Client: My target is an HTH hxlR-type domain-containing protein from Bacteroidota, possibly just one domain of it: MSTYQRKTPLKNDCAIEKALHVISGKWKPAILSTLLQHNLRLKDIQQGLPEASKRALTQQLGEMLNDGLIQKKDFDVYPKRTEYSITPLGSKLVTVFESLTEFGENL

The starting binder is this nanobody: DVQLVESGGGLVQPGGSLRLSCAASESLRKLFSLAWYRQGPGEQRELVAVIGLFGLITYADSVKGRFTISRDNAKNMVYLLMSNLRPEDTAVYYCNRKRRRPWGQGTQVTVSS

In silico complex, binder last:
């Protein structure tokens, strides 16, 4: 196995690296691609990704919120309900995921 | 503009099983996720199950452990296998790719003795 050190990418010079950065994460593609079509409660995401710890999911959801790809709504009901949805910026991922899917089908 | 056609509904006794089918007019890979919804008489449409492109699957609490959603990309089909059916599962079932009014006619499931 070869080991080499990659340069830190220049953030302002590389739009594709920015795009890859915001969708990178073990659970992010599954969550984002589903949110493109359906809003999800936190428990839906936990149920649908049973191998993911709650901590890992909460961290990745937090990252996607901070990157402006998703938004959350807290309902004032008992028990407390939190629902996630895609933002206008996040909705632009439709064509990205379509292209990635087509590319992946040729691997 | 994608056509989604539901089928497989019917009359079944409590405890029985039924498999619903959703046929898509385009490749399922272009749809990202599909969901089954149901609407009982005089009730609001509720989400039953979601299947995502990357394998994310969720179920409503009321059906977890009894229903299984799956897909067959080669046939452009999504399925809902319903087991241990109860009278409260009686509804028109729709498949849809969005949280909007379904475009199909739906398929009636009636659970009755």
């Amino acid at each position: 196995m070869s080991t080499y050190q990659r340069k830190t990418p220049l953030k302002n010079d590389c739009a594709i690296e920015k795009a890859l950065h915001v969708i990178s994460g073990k659970w992010k593609p599954a969550i984002l691609s589903t949110l493109l079509q359906h809003n999800l409660r936190l428990k839906d995401i936990q149920q649908g990704l049973p191998e993911a710890s709650k901590r890992a999911l909460t961290q990745q959801l937090g990252e996607m919120l901070n990157d402006g790809l998703i938004q959350k709504k807290d309902f004032d009901v008992y028990p407390k309900r939190t629902e996630y949805s895609i933002t206008p910026l996040g909705s632009k991922l439709v064509t990205v995921f379509e292209s990635l899917t087509e590319f992946g089908e040729n691997l | 503009d994608v056509q989604l056609v539901e089928s497989g509904g019917g009359l079944v006794q409590p405890g029985g099983s039924l498999r619903l089918s959703c046929a898509a007019s385009e490749s399922l890979r272009k749809l990202f996720s599909l969901a089954w919804y149901r609407q009982g008489p005089g009730e609001q449409r509720e989400l039953v199950a979601v299947i995502g492109l990357f394998g994310l699957i969720t179920y409503a609490d009321s059906v977890k452990g009894r229903f299984t959603i799956s897909r067959d990309n080669a046939k452009n089909m999504v399925y809902l296998l319903m087991s241990n059916l109860r009278p409260e599962d009686t509804a028109v079932y729709y498949c849809n790719r969005k949280r909007r009014r379904p475009w199909g006619q739906g398929t009636q499931v009636t659970v009755s003795s």

Where does it sit?

Consultant: On a mostly helical surface around the target's His38 loop. Numbering runs sequentially along each chain, with no antibody scheme. The binder's Phe32 lies against target Leu36, Val94, Phe97 and Glu98, its Phe54 and Leu56 cover neighbouring patches, and its Asp61 pairs with target Lys43. All structures and effects here come from computation rather than experiment. Each variant is compared with the template, the best design up to that point.

Client: What does Ser33Asn do in CDR1?

Consultant: It ranks lower. The binder's Ser33 rests against target Gln37 and hydrogen bonds to His38. With asparagine the model finds no reliable binding arrangement, perhaps because the longer side chain fits poorly.

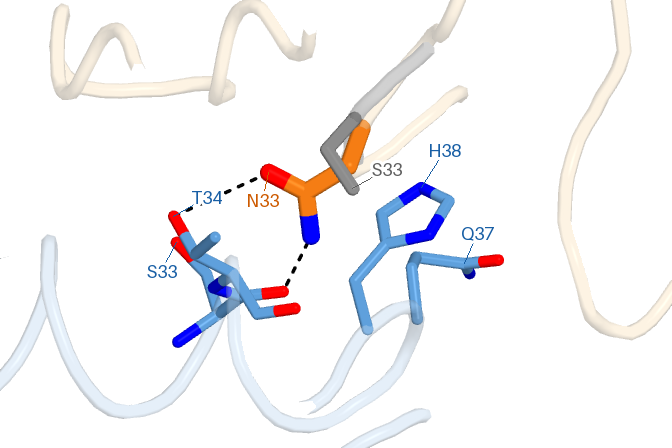
Ser33Asn near target Gln37 and His38, with the old side chain gray, the new one orange and target residues blue. The close-ups each come from a single predicted structure, whose polar contacts are dashed; the description keeps to bonds found in a majority of the models.

Client: And Ser33Phe?

Consultant: This is expected to reduce affinity too. The ring cannot replace serine's hydroxyl, and the binder's placement becomes uncertain. Both replacements are larger, suggesting that space beside target Gln37 and His38 is limited.

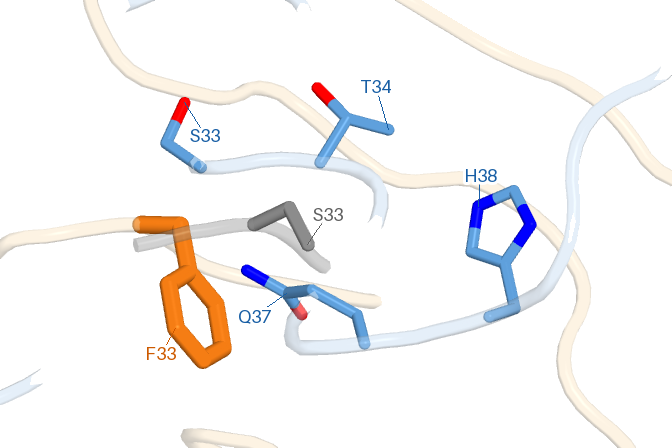
Ser33Phe with target Ser33, Thr34, Gln37 and His38.

Client: What about Leu31Arg+Phe54Tyr?

Consultant: The pair ranks worse. The binder's Leu31 has no consistent partner, while Phe54 in CDR2 covers target Pro29, Ala30 and Ser33. The variant has no dependable fit, and either the added charge or the added hydroxyl could be responsible.

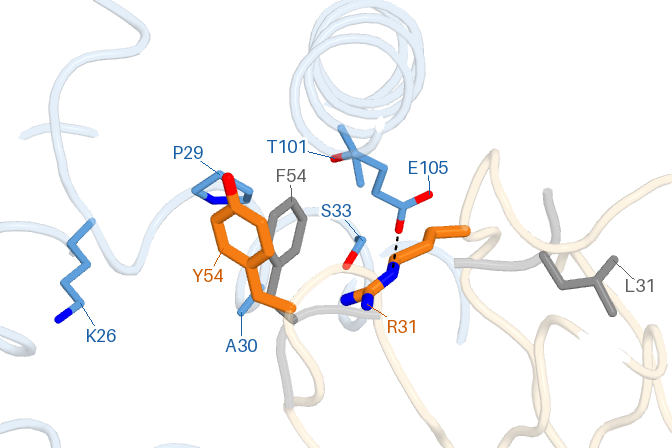
Leu31Arg+Phe54Tyr with target residues including Pro29, Ala30 and Ser33.

Client: How does Leu31Ile+Phe32Ser fare?

Consultant: It is less likely to bind, by the model, and its position is unresolved. Serine probably cannot fill the largely hydrophobic patch that Phe32 occupies around target Leu36, Val94 and Phe97, though Ile31 may contribute.

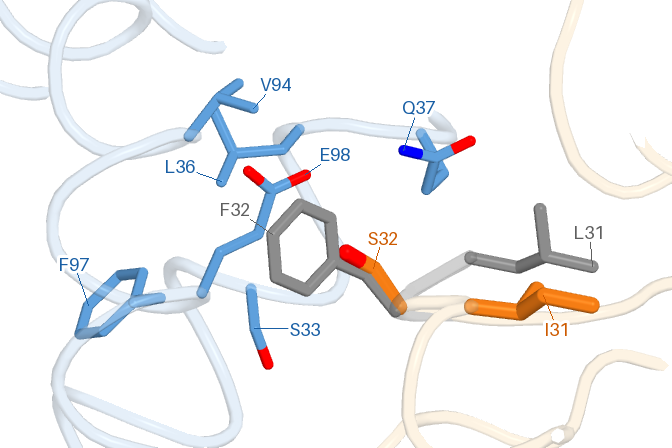
Leu31Ile+Phe32Ser with target Leu36, Val94, Phe97 and Glu98.

Client: And Leu31Arg alone?

Consultant: It is predicted to destabilize the complex, leaving no convincing arrangement. Leu31 has no lasting target contact, so the contacts don't explain this. The arginine could account for the earlier result without any harm from Tyr54.

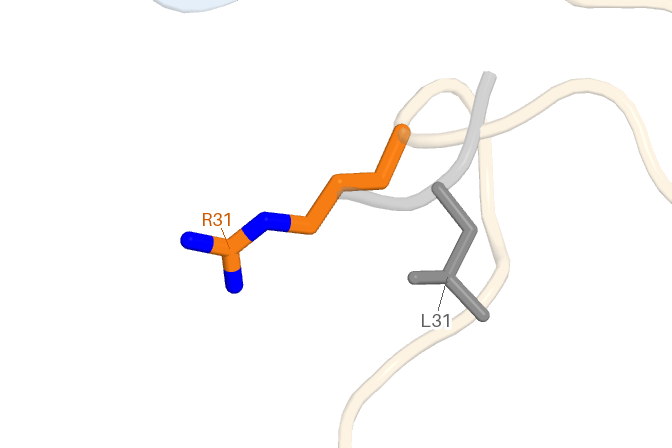
Leu31Arg overlaid on the template's pose, with no target residue near enough to draw.

Client: What happens with Lys98Asp+Arg99Gly in CDR3?

Consultant: It ranks far higher and becomes the template. Lys98 only grazes target Gln37 and His38, whereas Asp98 settles against Gln37. Gly99 gives up arginine's contacts with target His38 and Asn39. The binder's Ser33 trades its His38 hydrogen bond for a backbone one to Gln37, and Arg97 gains a backbone bond to His38. Shorter side chains and less positive charge may let the loop seat better, but the two effects can't be separated here.

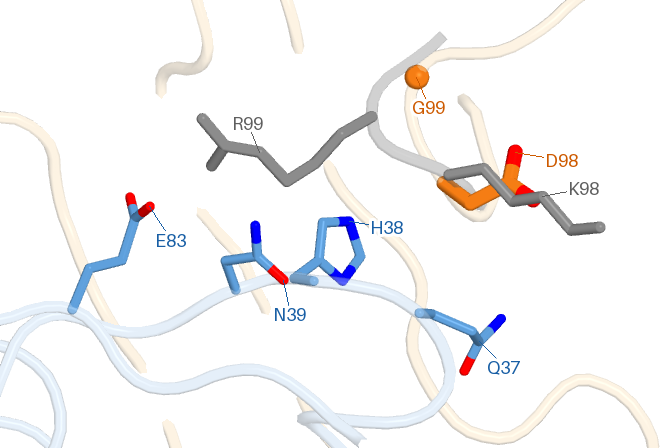
Lys98Asp+Arg99Gly with target Gln37, His38, Asn39 and Glu83.

Client: On that template, what does Phe54Arg do?

Consultant: The model ranks it lower. Arginine leaves target Pro29 and Ser33, keeps Ala30 and reaches Trp27 and Lys26, whose like charge probably repels it. The binder shifts, losing its Ser33 bond to target Gln37 and its Val50 contact with His38.

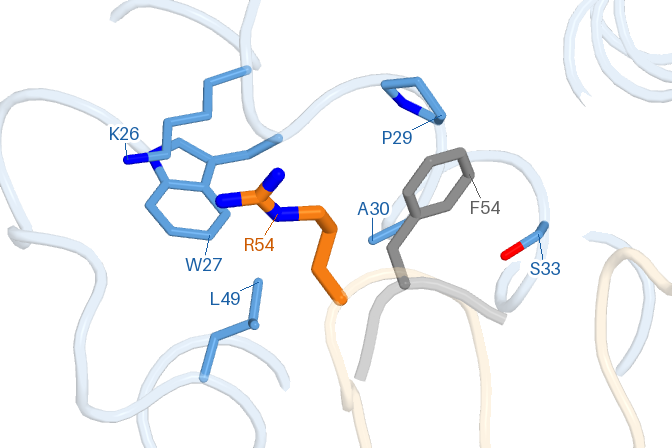
Phe54Arg with target Lys26, Trp27, Pro29, Ala30 and Ser33.

Client: And Leu31Phe+Asp98Asn?

Consultant: Affinity is expected to fall. Asn98 still lies against target Gln37, but Phe31 lacks the backbone hydrogen bond that Leu31 makes to that residue in this template. The binder's Arg97 also loses its bond to target His38. Either the bulkier ring or the missing charge might unsettle these loops.

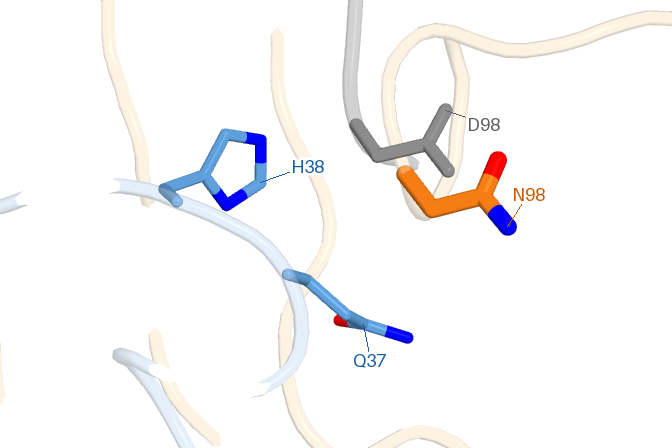
Asp98Asn with target Gln37 and His38.

Client: What about Arg29Asn in CDR1?

Consultant: It is predicted to stabilize the complex, so it is carried forward. Arg29 forms a salt bridge with target Glu105 in the starting design, but in the template it just leans on Thr101. Asparagine only brushes those two residues, so contacts don't account for the gain.

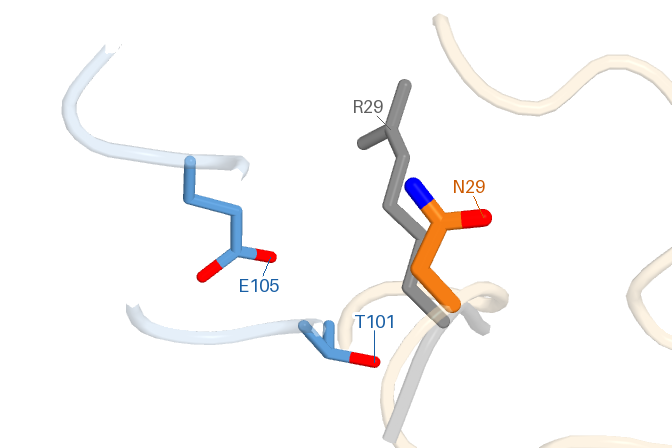
Arg29Asn with target Thr101 and Glu105.

Client: How does Thr58Lys in CDR2 compare?

Consultant: It is expected to enhance affinity and joins the template. Threonine simply rests against target Asp44. Lysine keeps that contact, adds a salt bridge to it and hydrogen bonds to the backbone of target Asn39, so its reach and charge seem well matched here. The binder's Ser27 also gains a hydrogen bond to target Glu105, and Leu56 meets target Leu40.

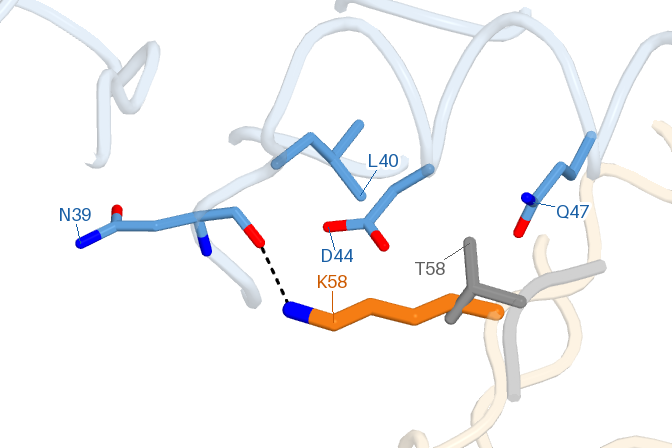
Thr58Lys with target Asn39, Leu40, Asp44 and Gln47.

Client: And Ala35Lys?

Consultant: That ranks far worse. Ala35, in CDR1, just skims target His38, and with lysine the model cannot place the binder reliably. There is probably too little room for a long, charged side chain.

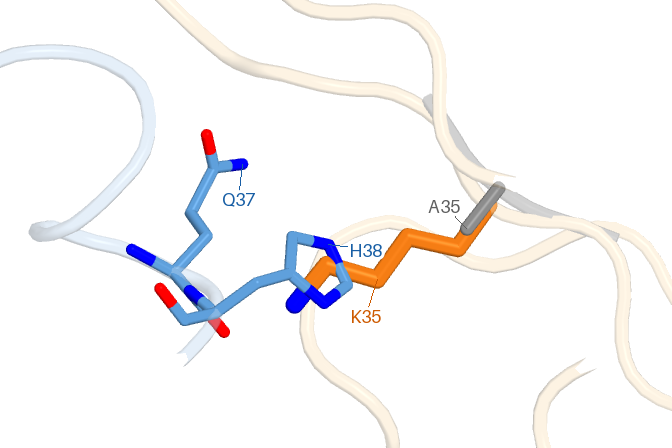
Ala35Lys overlaid on the template's pose, with target Gln37 and His38.

Client: What does Asn29Ala+Leu56Arg do?

Consultant: It is much less likely to bind, by the model, with no clear arrangement. Asn29 is peripheral, but Leu56 nestles among target Ile31, Leu40, Gly48 and Leu49. Burying a charge there is the likelier problem, though neither mutation is isolated.

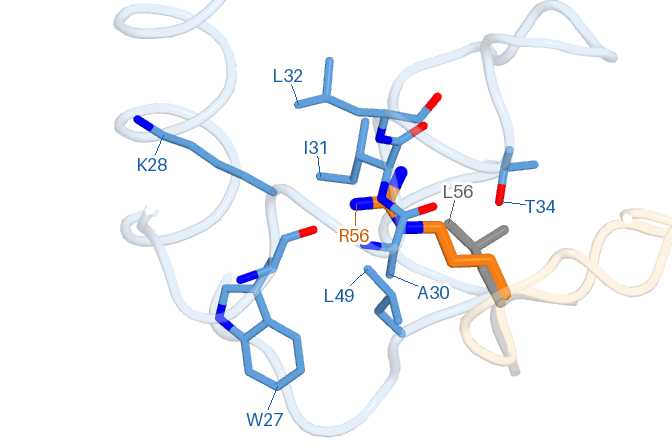
Leu56Arg overlaid on the template's pose, with target residues including Ile31, Thr34 and Leu49.

Client: And Asp98Val?

Consultant: It is predicted to destabilize the complex greatly. Aspartate sits against target Gln37, while valine leaves the binder's position in doubt. A branched, nonpolar group presumably suits this polar spot poorly.

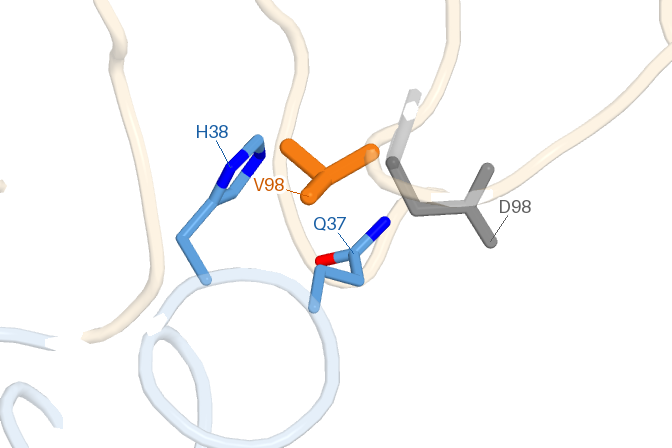
Asp98Val overlaid on the template's pose, with target Gln37 and His38.

Client: What about Phe32Tyr+Leu56Lys?

Consultant: A large drop in affinity is expected, and no trustworthy fit emerges. Tyrosine brings a hydroxyl to the patch around target Val94 and Phe97, and lysine brings a charge to the one around Leu40 and Leu49. Either could disrupt hydrophobic packing.

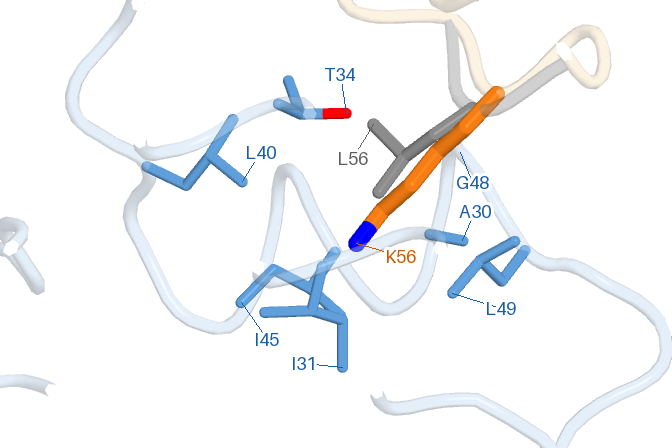
Leu56Lys overlaid on the template's pose, with target Ile31, Leu40, Gly48 and Leu49.

Client: How does Val50Pro fare?

Consultant: It ranks much lower. Val50, at the start of CDR2, supports target His38, and the proline variant has no well-defined placement. Proline lacks a backbone NH and may distort the strand.

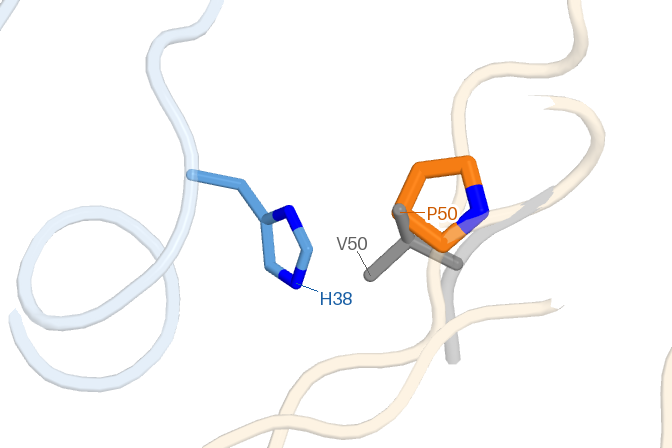
Val50Pro overlaid on the template's pose, with target His38.

Client: And Lys30Asn+Phe54Leu?

Consultant: The model rates it far less likely to bind and cannot settle on an arrangement. Lys30 only glances off target Thr101 and Glu105, whereas Phe54 spreads over Pro29, Ala30 and Ser33. Leucine may cover that surface less well, but losing the lysine could matter too.

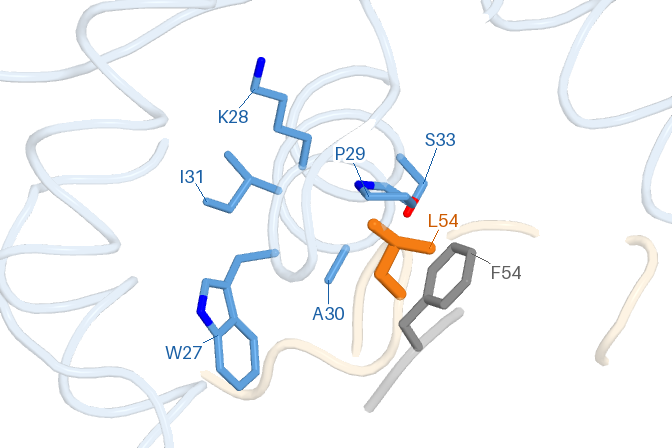
Phe54Leu overlaid on the template's pose, with target Pro29, Ala30 and Ser33.

Client: What happens with Arg97His in CDR3?

Consultant: It is expected to reduce affinity sharply. Arg97's backbone hydrogen bond to target His38 disappears, and histidine makes only faint contact with Gln37. The binder's Asp98 loses target Gln37, and its Asp61 loses the Lys43 salt bridge. Despite new contacts from Leu47 and Leu56, this suggests arginine helps position the wider interface.

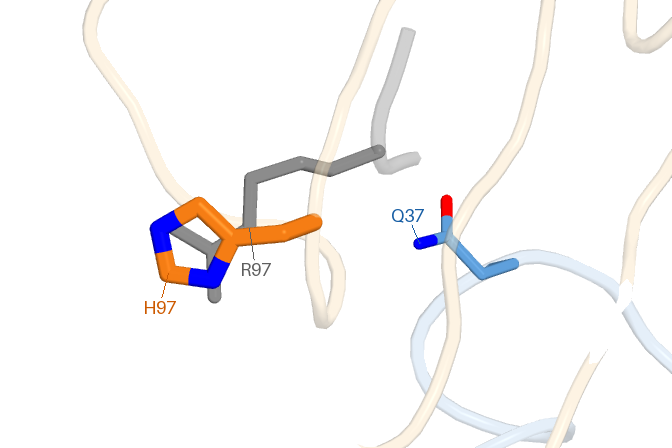
Arg97His with target Gln37.

Client: And Gly52Leu in CDR2?

Consultant: It ranks far lower, with the binding geometry uncertain. Gly52 lightly meets target Thr34, so a leucine probably crowds that helix or strains the binder's loop.

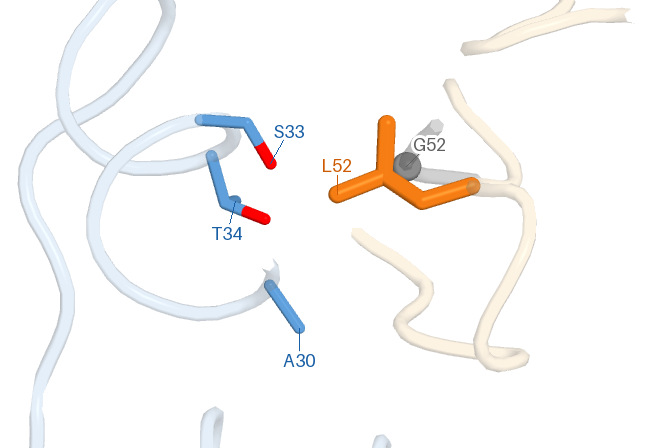
Gly52Leu with target Ala30, Ser33 and Thr34.

Client: What about Asp98Lys?

Consultant: It is predicted to be strongly destabilizing. Restoring the original lysine replaces aspartate's contact with target Gln37 with an unresolved fit. Gly99 is still present, so Asp98 appears to matter in its own right.

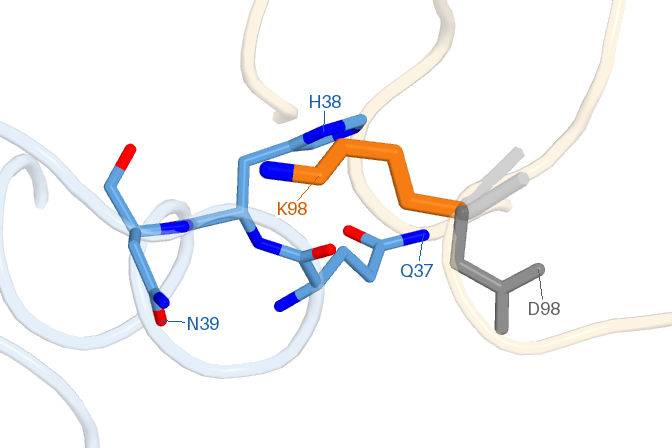
Asp98Lys overlaid on the template's pose, with target Gln37, His38 and Asn39.

Client: Which design comes out best overall?

Consultant: The one carrying Arg29Asn+Thr58Lys+Lys98Asp+Arg99Gly, which ranks far above the start and has a confidently predicted interface: DVQLVESGGGLVQPGGSLRLSCAASESLNKLFSLAWYRQGPGEQRELVAVIGLFGLIKYADSVKGRFTISRDNAKNMVYLLMSNLRPEDTAVYYCNRDGRRPWGQGTQVTVSS

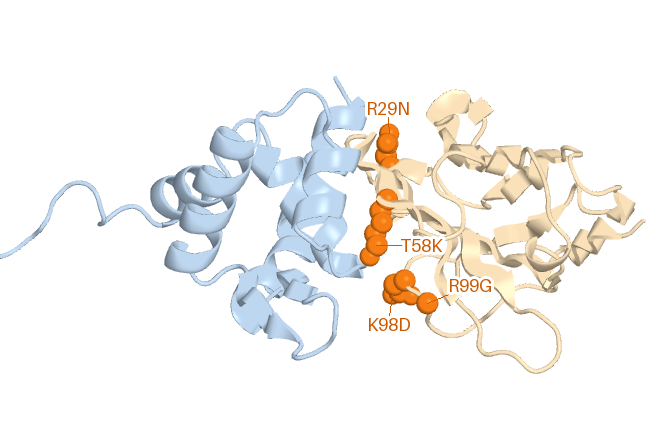
The final complex, with the target pale blue, the binder pale orange and side chains that differ from the start as orange spheres.

Client: So what does this target want from a binder?

Consultant: The predictions favor a close fit around target Gln37 and His38. The binder's Leu31, Ser33 and Arg97 supply hydrogen bonds there, Val50 and Asp98 add side-chain contact, and Gly99 accompanies the aspartate. Binder positions 33, 35 and 52 seem to need small residues.

They also favor hydrophobic anchors: Phe32 against target Leu36, Val94 and Phe97, Phe54 over Pro29 and Ala30, and Leu56 among Ile31, Leu40 and Leu49. The evidence for Phe32 and Leu56 comes only from paired mutations.

Around these, the model prefers matched polar partners: the binder's Lys58 with target Asp44, Asp61 with Arg41 and Lys43, Lys64 with Gln47, and Ser27 with Glu105. Asparagine is preferred to arginine at binder position 29.

The predictions argue against positive charge at binder positions 31, 35, 54, 98 and probably 56, and against proline at 50, histidine at 97 or valine at 98.